The target was a cupin domain-containing protein.

Target sequence: MSNLFSNDDFSGTIDIAPGVRTRVLTRGSLMFSLVEIDDGAESPIHHHPEVQMGLVLEGAFERRQGDEVKILREGDGFYVPPDVPHGGRAIGGRCRILDVFSPPRDRYAKESETA

Starting nanobody sequence: QVQLQESGGGLVQAGGSLRLSCAGSGRFNSSFILAWFRQAPGKEREFVSSIAYSGDYPVYRDSVKGRFTIARDNAANAVYLQMNSLKPEDTAVYYCAAFDYDIGQYYWGQGTQVTVSS

Modelled complex:
Amino acid sequence: MSNLFSNDDFSGTIDIAPGVRTRVLTRGSLMFSLVEIDDGAESPIHHHPEVQMGLVLEGAFERRQGDEVKILREGDGFYVPPDVPHGGRAIGGRCRILDVFSPPRDRYAKESETA
Amino acid sequence: QVQLQESGGGLVQAGGSLRLSCAGSGRFNSSFILAWFRQAPGKEREFVSSIAYSGDYPVYRDSVKGRFTIARDNAANAVYLQMNSLKPEDTAVYYCAAFDYDIGQYYWGQGTQVTVSS
Repeated sequence: MSNLFSNDDFSGTIDIAPGVRTRVLTRGSLMFSLVEIDDGAESPIHHHPEVQMGLVLEGAFERRQGDEVKILREGDGFYVPPDVPHGGRAIGGRCRILDVFSPPRDRYAKESETA
Repeated sequence: QVQLQESGGGLVQAGGSLRLSCAGSGRFNSSFILAWFRQAPGKEREFVSSIAYSGDYPVYRDSVKGRFTIARDNAANAVYLQMNSLKPEDTAVYYCAAFDYDIGQYYWGQGTQVTVSS
């Protein structure tokens, strides 16, 4: 098994919300989640025990986290402590975000198969 | 199990208005997010608008913001899309969707044609 992987090693598409989907890959205690958000679509406010760090890869994302709201652009990121409410929406076009979870999200575990 | 049926599509001149309706056969519960998508010939289906159970926080794709208004009526088990200031590029089949957030499952309507002539 190689610890160098390609895009094709990610899971099939997992629908998260209308116009929001992800593909995931797990190695050890870390999970990557490549999120794609259609123009104007929203990831609803939610929370989970897994810590999360994310980075905007493409487009702009209006992020809501705790009591904060901020527009994040390509190269901007965020950190989510356990159970802090968070969400947001794509603005001005499609948005793509890399999320990292630790430990891997239970919600995605059945969908994140690694060969 | 939710079944959805759209209505209100048709032919309209640019600058005109249409109101789409979508009736559900099952009761929408708090886990559902209601949405409209559209698909023009030769293009992929694209997100238009969504609204959560509370109805307090609708979202829109940028190109329709200010022109389209989504509303849900939980008592009538319905969602609506008011489309104003229509443009030829709004021409598409419009699909109603219900998304069960708890299980990650879409339920789709059959679609209704909207044609905007110049």

All structures and binding changes described here were computed for each variant, not measured.

The first step changed binder Ala35 to Val and Phe99 to Tyr. Ala35 had rested on target Pro18, and Phe99 along target Asp15 through Pro18. With these substitutions, predicted binding suffered badly. No reliable pose emerged, perhaps because the added methyl groups or hydroxyl lacked room. The starting design remained the parent sequence, which only a better variant could replace.

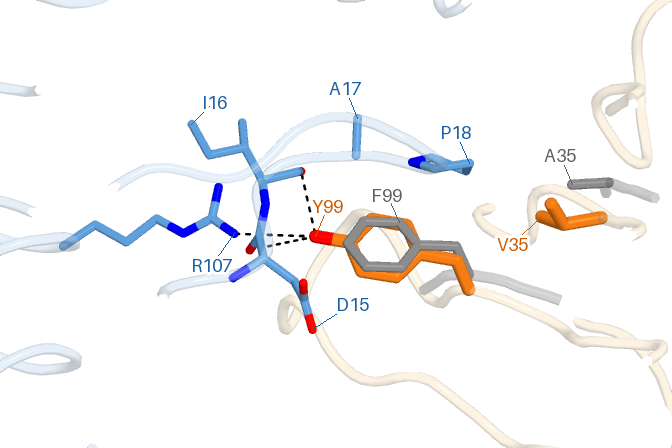
Binder Phe99 to Tyr and Ala35 to Val (old side chains gray, new orange) beside target Asp15 through Pro18 and Arg107 (blue). Dashes in these pictures mark polar contacts in a single prediction; the description keeps to bonds found in a majority of the models.

Next came binder Ile33 to Lys and Tyr57 to Gln. Ile33 had touched target Pro18, while Tyr57 had grazed target Glu42. Modelled binding deteriorated sharply, and the binder could not be placed with confidence. Burying a charge against proline's nonpolar ring may have been costly.

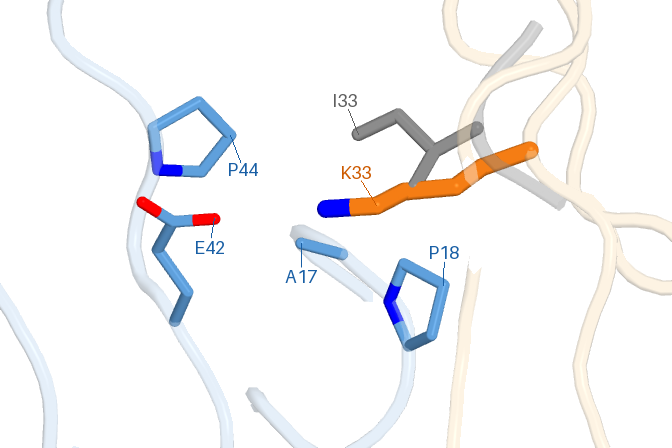
Binder Ile33 to Lys near target Ala17, Pro18, Glu42 and Pro44.

Step three paired binder Phe99 to Tyr with Tyr106 to Ile. Both rings had contacted target Asp15 and Pro18, and Tyr106 had hydrogen-bonded to the target backbone at Ala17 and Gly19. The variant showed a large loss in predicted affinity. Its pose was uncertain, though an isoleucine side chain could not have supplied those bonds.

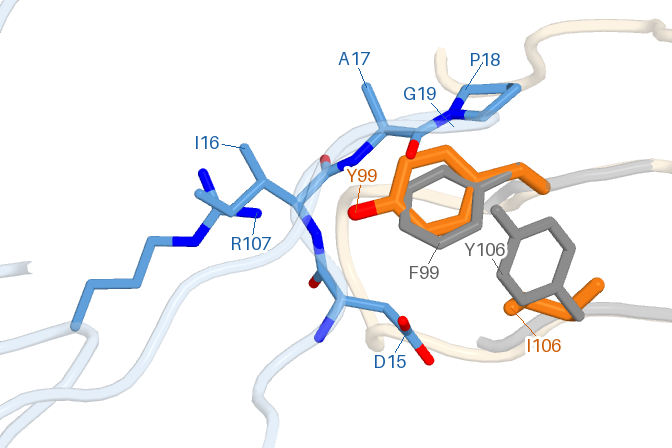
Binder Phe99 to Tyr and Tyr106 to Ile, overlaid on the parent pose near target Asp15 through Gly19.

Step four changed binder Phe99, beside target Asp15 through Pro18, to His, and Tyr101 to Arg. Tyr101 had touched target Pro44 and hydrogen-bonded to target Arg107. The effect was to reduce expected binding greatly, leaving no dependable pose. Histidine's polarity or repulsion between the arginines might have contributed.

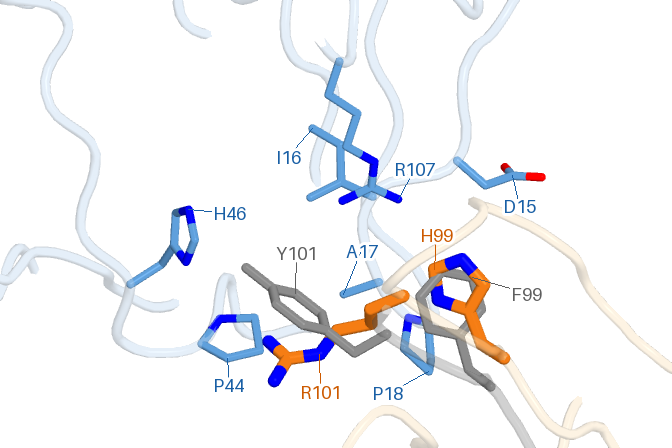
Binder Phe99 to His and Tyr101 to Arg near target Pro18, Pro44 and Arg107.

Step five took binder Gly104 to Ile and Tyr106 to Thr. Gly104 had skimmed target Asp15, and Tyr106 had held the target's Pro18 loop. Computed binding was weaker than that of the parent sequence. Ile104 reached target Arg107 and Tyr108, but Thr106 only brushed Asp15, so the new packing apparently did not repay the lost tyrosine contacts.

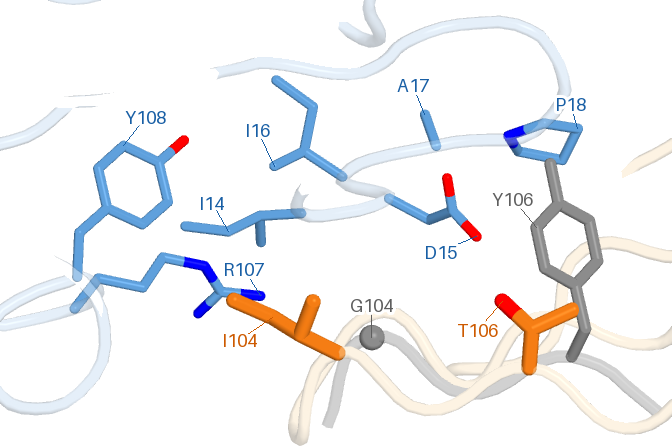
Binder Gly104 to Ile and Tyr106 to Thr near target Asp15, Arg107 and Tyr108.

Binder Ile33 to Thr and Phe99 to Leu then altered two neighbours of target Pro18. Here predicted binding suffered heavily. No trustworthy pose was available to explain it, but shrinking both side chains may have left the proline poorly covered.

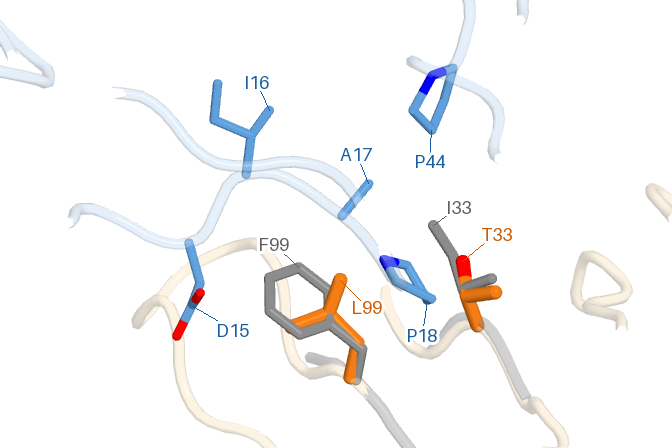
Binder Phe99 to Leu and Ile33 to Thr, overlaid on the parent pose near target Asp15 through Pro18 and Pro44.

Step seven revisited those neighbours of target Pro18 with binder Ile33 to Val and Phe99 to Tyr. Modelled binding deteriorated severely, with no reliable placement. Every variant carrying Tyr99 had fared badly, suggesting an unwelcome hydroxyl, although that substitution was never made alone.

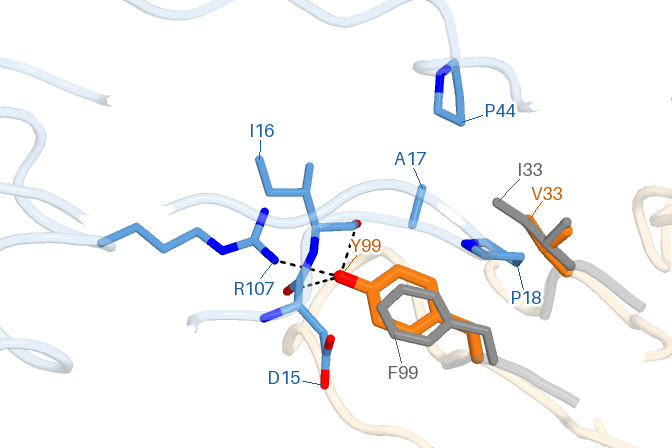
Binder Phe99 to Tyr and Ile33 to Val near target Asp15 through Pro18 and Pro44.

Step eight changed binder Ile33, against target Pro18, to Met, and binder Gly104, at the edge of target Asp15, to Pro. The result was a steep loss in computed affinity and an unresolved pose. Proline may have constrained the binder's CDR3 loop, or flexible methionine may have packed less firmly.

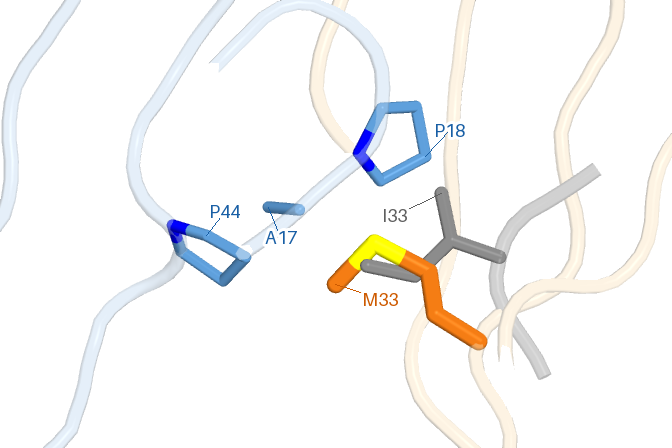
Binder Ile33 to Met near target Ala17, Pro18 and Pro44.

Binder Ala35 to Phe and Tyr57 to Leu followed. The alanine had met target Pro18, and the tyrosine had lightly touched target Glu42. This pair greatly reduced predicted binding. No convincing complex formed, plausibly because a phenyl ring could not fit where a methyl group had sat.

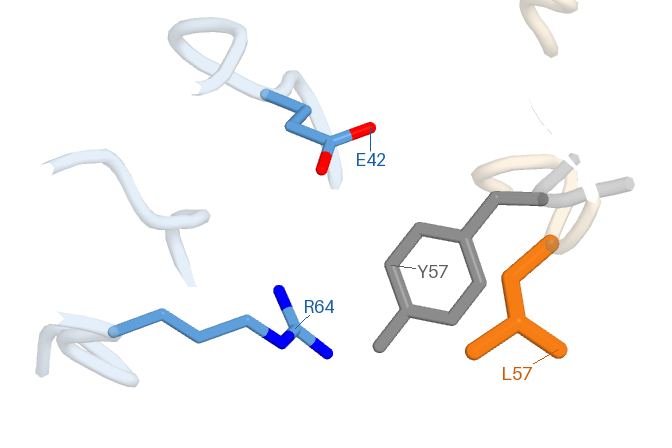
Binder Tyr57 to Leu, overlaid on the parent pose near target Glu42 and Arg64.

Step ten made Ser50 to Tyr and Tyr57 to Leu in the binder's CDR2, where the old residues had grazed target Pro18 and Glu42, respectively. Expected binding was weaker than that of the parent sequence. Tyr50 lay against Pro18 and hydrogen-bonded to the Glu42 backbone, while Leu57 made no lasting contact. However, binder Phe37 lost its packing with target Gly19, and binder Tyr106 with Pro18, so the new ring may have displaced its neighbours.

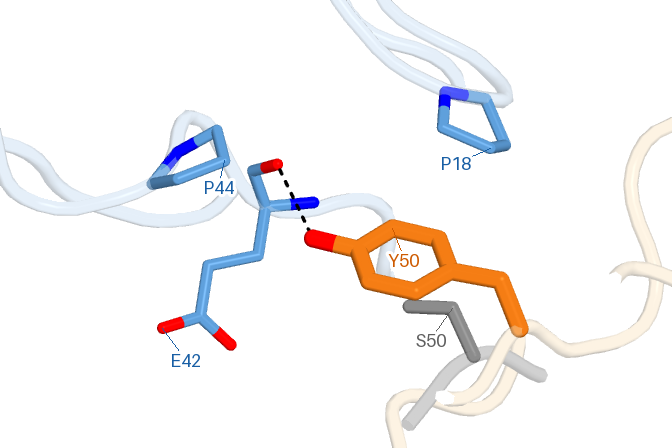
Binder Ser50 to Tyr near target Pro18, Glu42 and Pro44.

Step eleven combined binder Phe99 to Leu with Gly104 to Asn. Phe99 had covered target Asp15 through Pro18, whereas Gly104 had scarcely reached Asp15. Predicted binding suffered greatly, and the pose was too uncertain to show why.

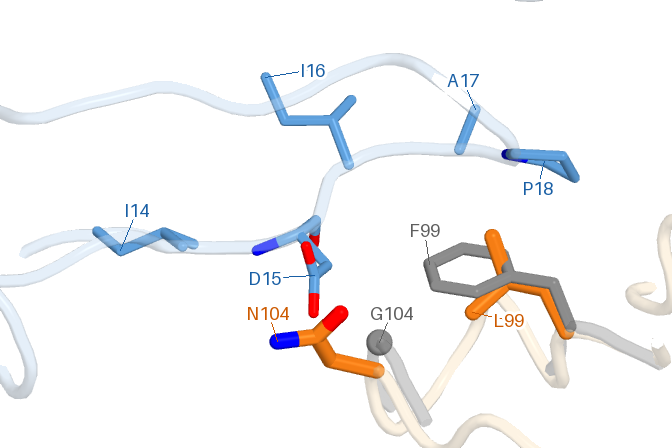
Binder Phe99 to Leu and Gly104 to Asn, overlaid on the parent pose near target Ile14 through Pro18.

Step twelve changed binder Ile33 to Phe and Gln105 to Arg. Ile33 had leaned on target Pro18, and Gln105 had no steady partner on the target. Modelled binding improved. Phe33 touched both Pro18 and target Pro44, and binder Val59 gained contact with target Ala41, while Arg105 made no stable contact. Aromatic faces pack well against proline rings, so bridging the prolines was the likelier cause, though it was not isolated. Both substitutions entered the parent sequence.

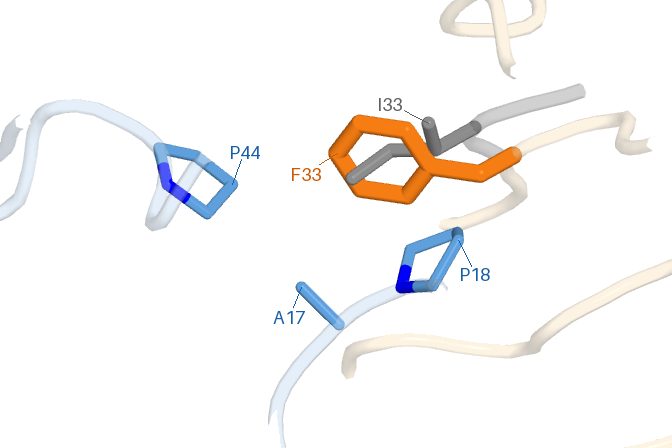
Binder Ile33 to Phe near target Ala17, Pro18 and Pro44.

Next were binder Tyr53 to Trp and Tyr101 to Ser. Tyr53 had no regular target contact, while Tyr101 now lay against target Arg107 and hydrogen-bonded to it through its own backbone. The variant showed a gain in predicted affinity. Trp53 remained unengaged and Ser101 only skimmed target Ile16 and Arg107, so the contacts did not explain the gain. Both substitutions were carried forward.

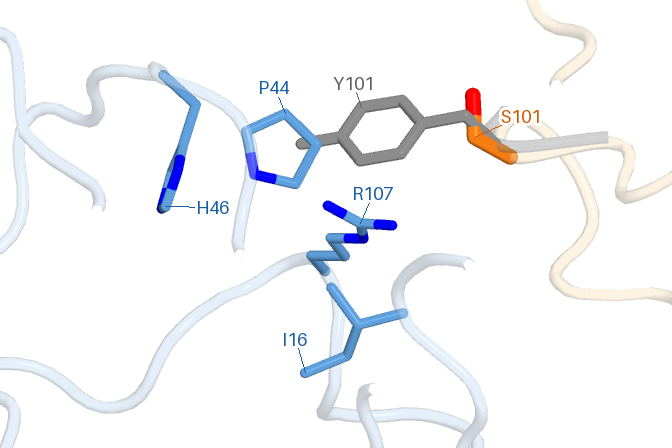
Binder Tyr101 to Ser near target Ile16, Pro44, His46 and Arg107.

Step fourteen took binder Phe33 to Ile and Tyr106 to Thr. Phe33 had spanned target Pro18 and Pro44, and Tyr106 had bonded to the target backbone at Ala17 and Gly19. Together the substitutions sharply reduced computed binding. Thr106 hydrogen-bonded to target Asp15, but Ile33 missed Pro44, and binder Phe47 and Ser50 lost their packing with Pro18. Removing both rings probably loosened the pocket around that proline.

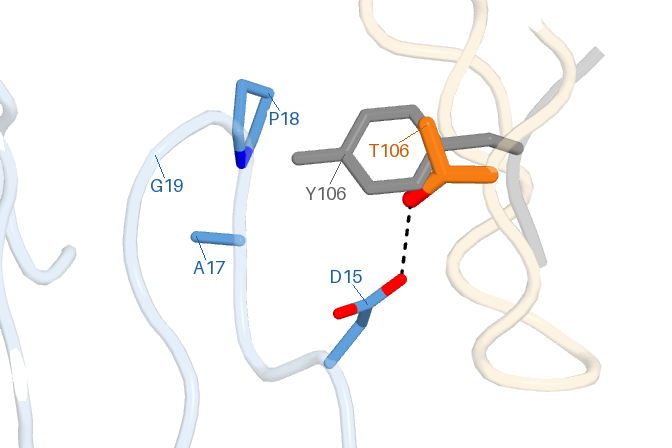
Binder Tyr106 to Thr near target Asp15, Ala17, Pro18 and Gly19.

Step fifteen altered the same rings around target Pro18, with binder Phe33 to Tyr and Tyr106 to Ala. Predicted binding was weaker than that of the parent sequence. Tyr33 kept both target prolines, and binder Gly104 gained a backbone hydrogen bond with target Asp15, but Ala106 hardly reached the target. Losing Tyr106's packing and hydrogen bonds seemed the likelier cost.

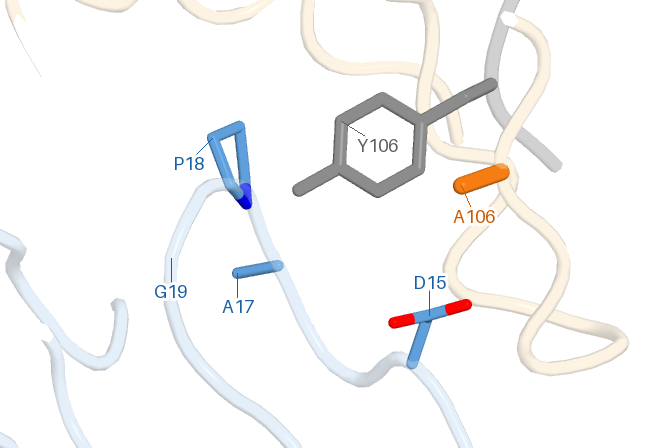
Binder Tyr106 to Ala near target Asp15, Ala17, Pro18 and Gly19.

Step sixteen made binder Phe99 to Val and Ser101 to Asp. Phe99 had lined target Asp15 through Pro18, and Ser101 had brushed target Ile16 and Arg107. Expected binding suffered severely, and no clear pose remained. A carboxylate near nonpolar Ile16 may have been unfavourable despite the nearby arginine.

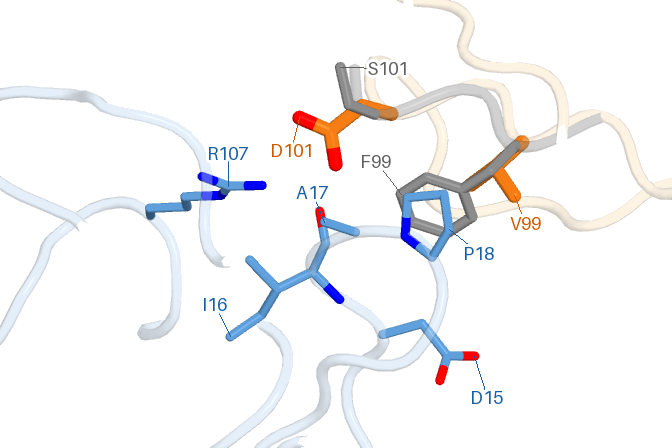
Binder Phe99 to Val and Ser101 to Asp, overlaid on the parent pose near target Asp15 through Pro18 and Arg107.

Step seventeen combined binder Phe99 to Val with Tyr106 to Thr, replacing rings that had both contacted target Asp15 and Pro18. Modelled binding improved, and both substitutions were kept. Val99 still touched target Asp15, Ala17 and Pro18, while Thr106 hydrogen-bonded to Asp15 through both side chain and backbone. Binder Gly104 paired with the Asp15 backbone, and binder Phe33 reached Ala17, although some framework packing was lost. Each substitution had appeared in poorer variants with other partners, so shrinking both together may have let CDR3 settle against the target strand.

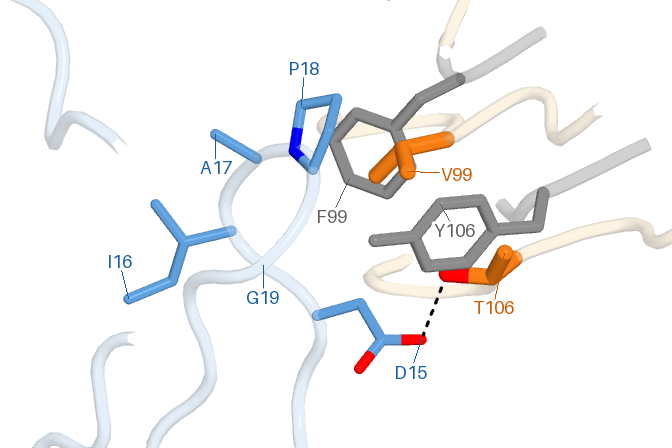
Binder Phe99 to Val and Tyr106 to Thr near target Asp15 through Gly19.

That variant was the best overall, with far better predicted binding than the start. It carried Ile33 to Phe, Tyr53 to Trp, Phe99 to Val, Tyr101 to Ser, Gln105 to Arg and Tyr106 to Thr.

Final sequence: QVQLQESGGGLVQAGGSLRLSCAGSGRFNSSFFLAWFRQAPGKEREFVSSIAWSGDYPVYRDSVKGRFTIARDNAANAVYLQMNSLKPEDTAVYYCAAVDSDIGRTYWGQGTQVTVSS

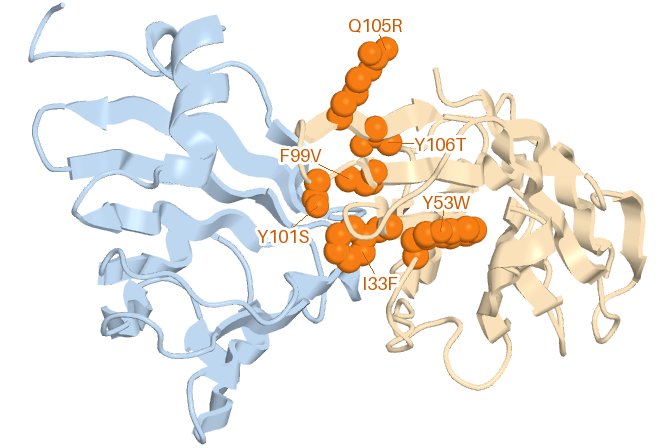
The final complex, with the target pale blue, the binder pale orange and side chains differing from the start as orange spheres.

Overall, the predictions favored a largely nonpolar pocket around target Pro18, built from binder Phe33, Ala35, Phe37, Phe47, Ser50 and Val99. Within it they preferred an aromatic ring at 33 that also reached target Pro44, and small residues at 35 and 50. In CDR3, they favored compact Val99 together with Thr106, whose hydroxyl joined the Gly104 backbone in holding target Asp15. The backbone of binder Ser101 bonded to target Arg107, and binder Tyr57 and Val59 rested on target Glu42. Binder Arg61 and Asp62, never varied, formed salt bridges with target Asp39 and Arg89, respectively.

The predictions disfavored variants with charge at binder 33 or 101, added bulk at 35, 50 or 104, tyrosine at 99, or a smaller residue at only one of 99 and 106. Because every substitution came with a partner, these preferences applied to combinations more securely than to single residues.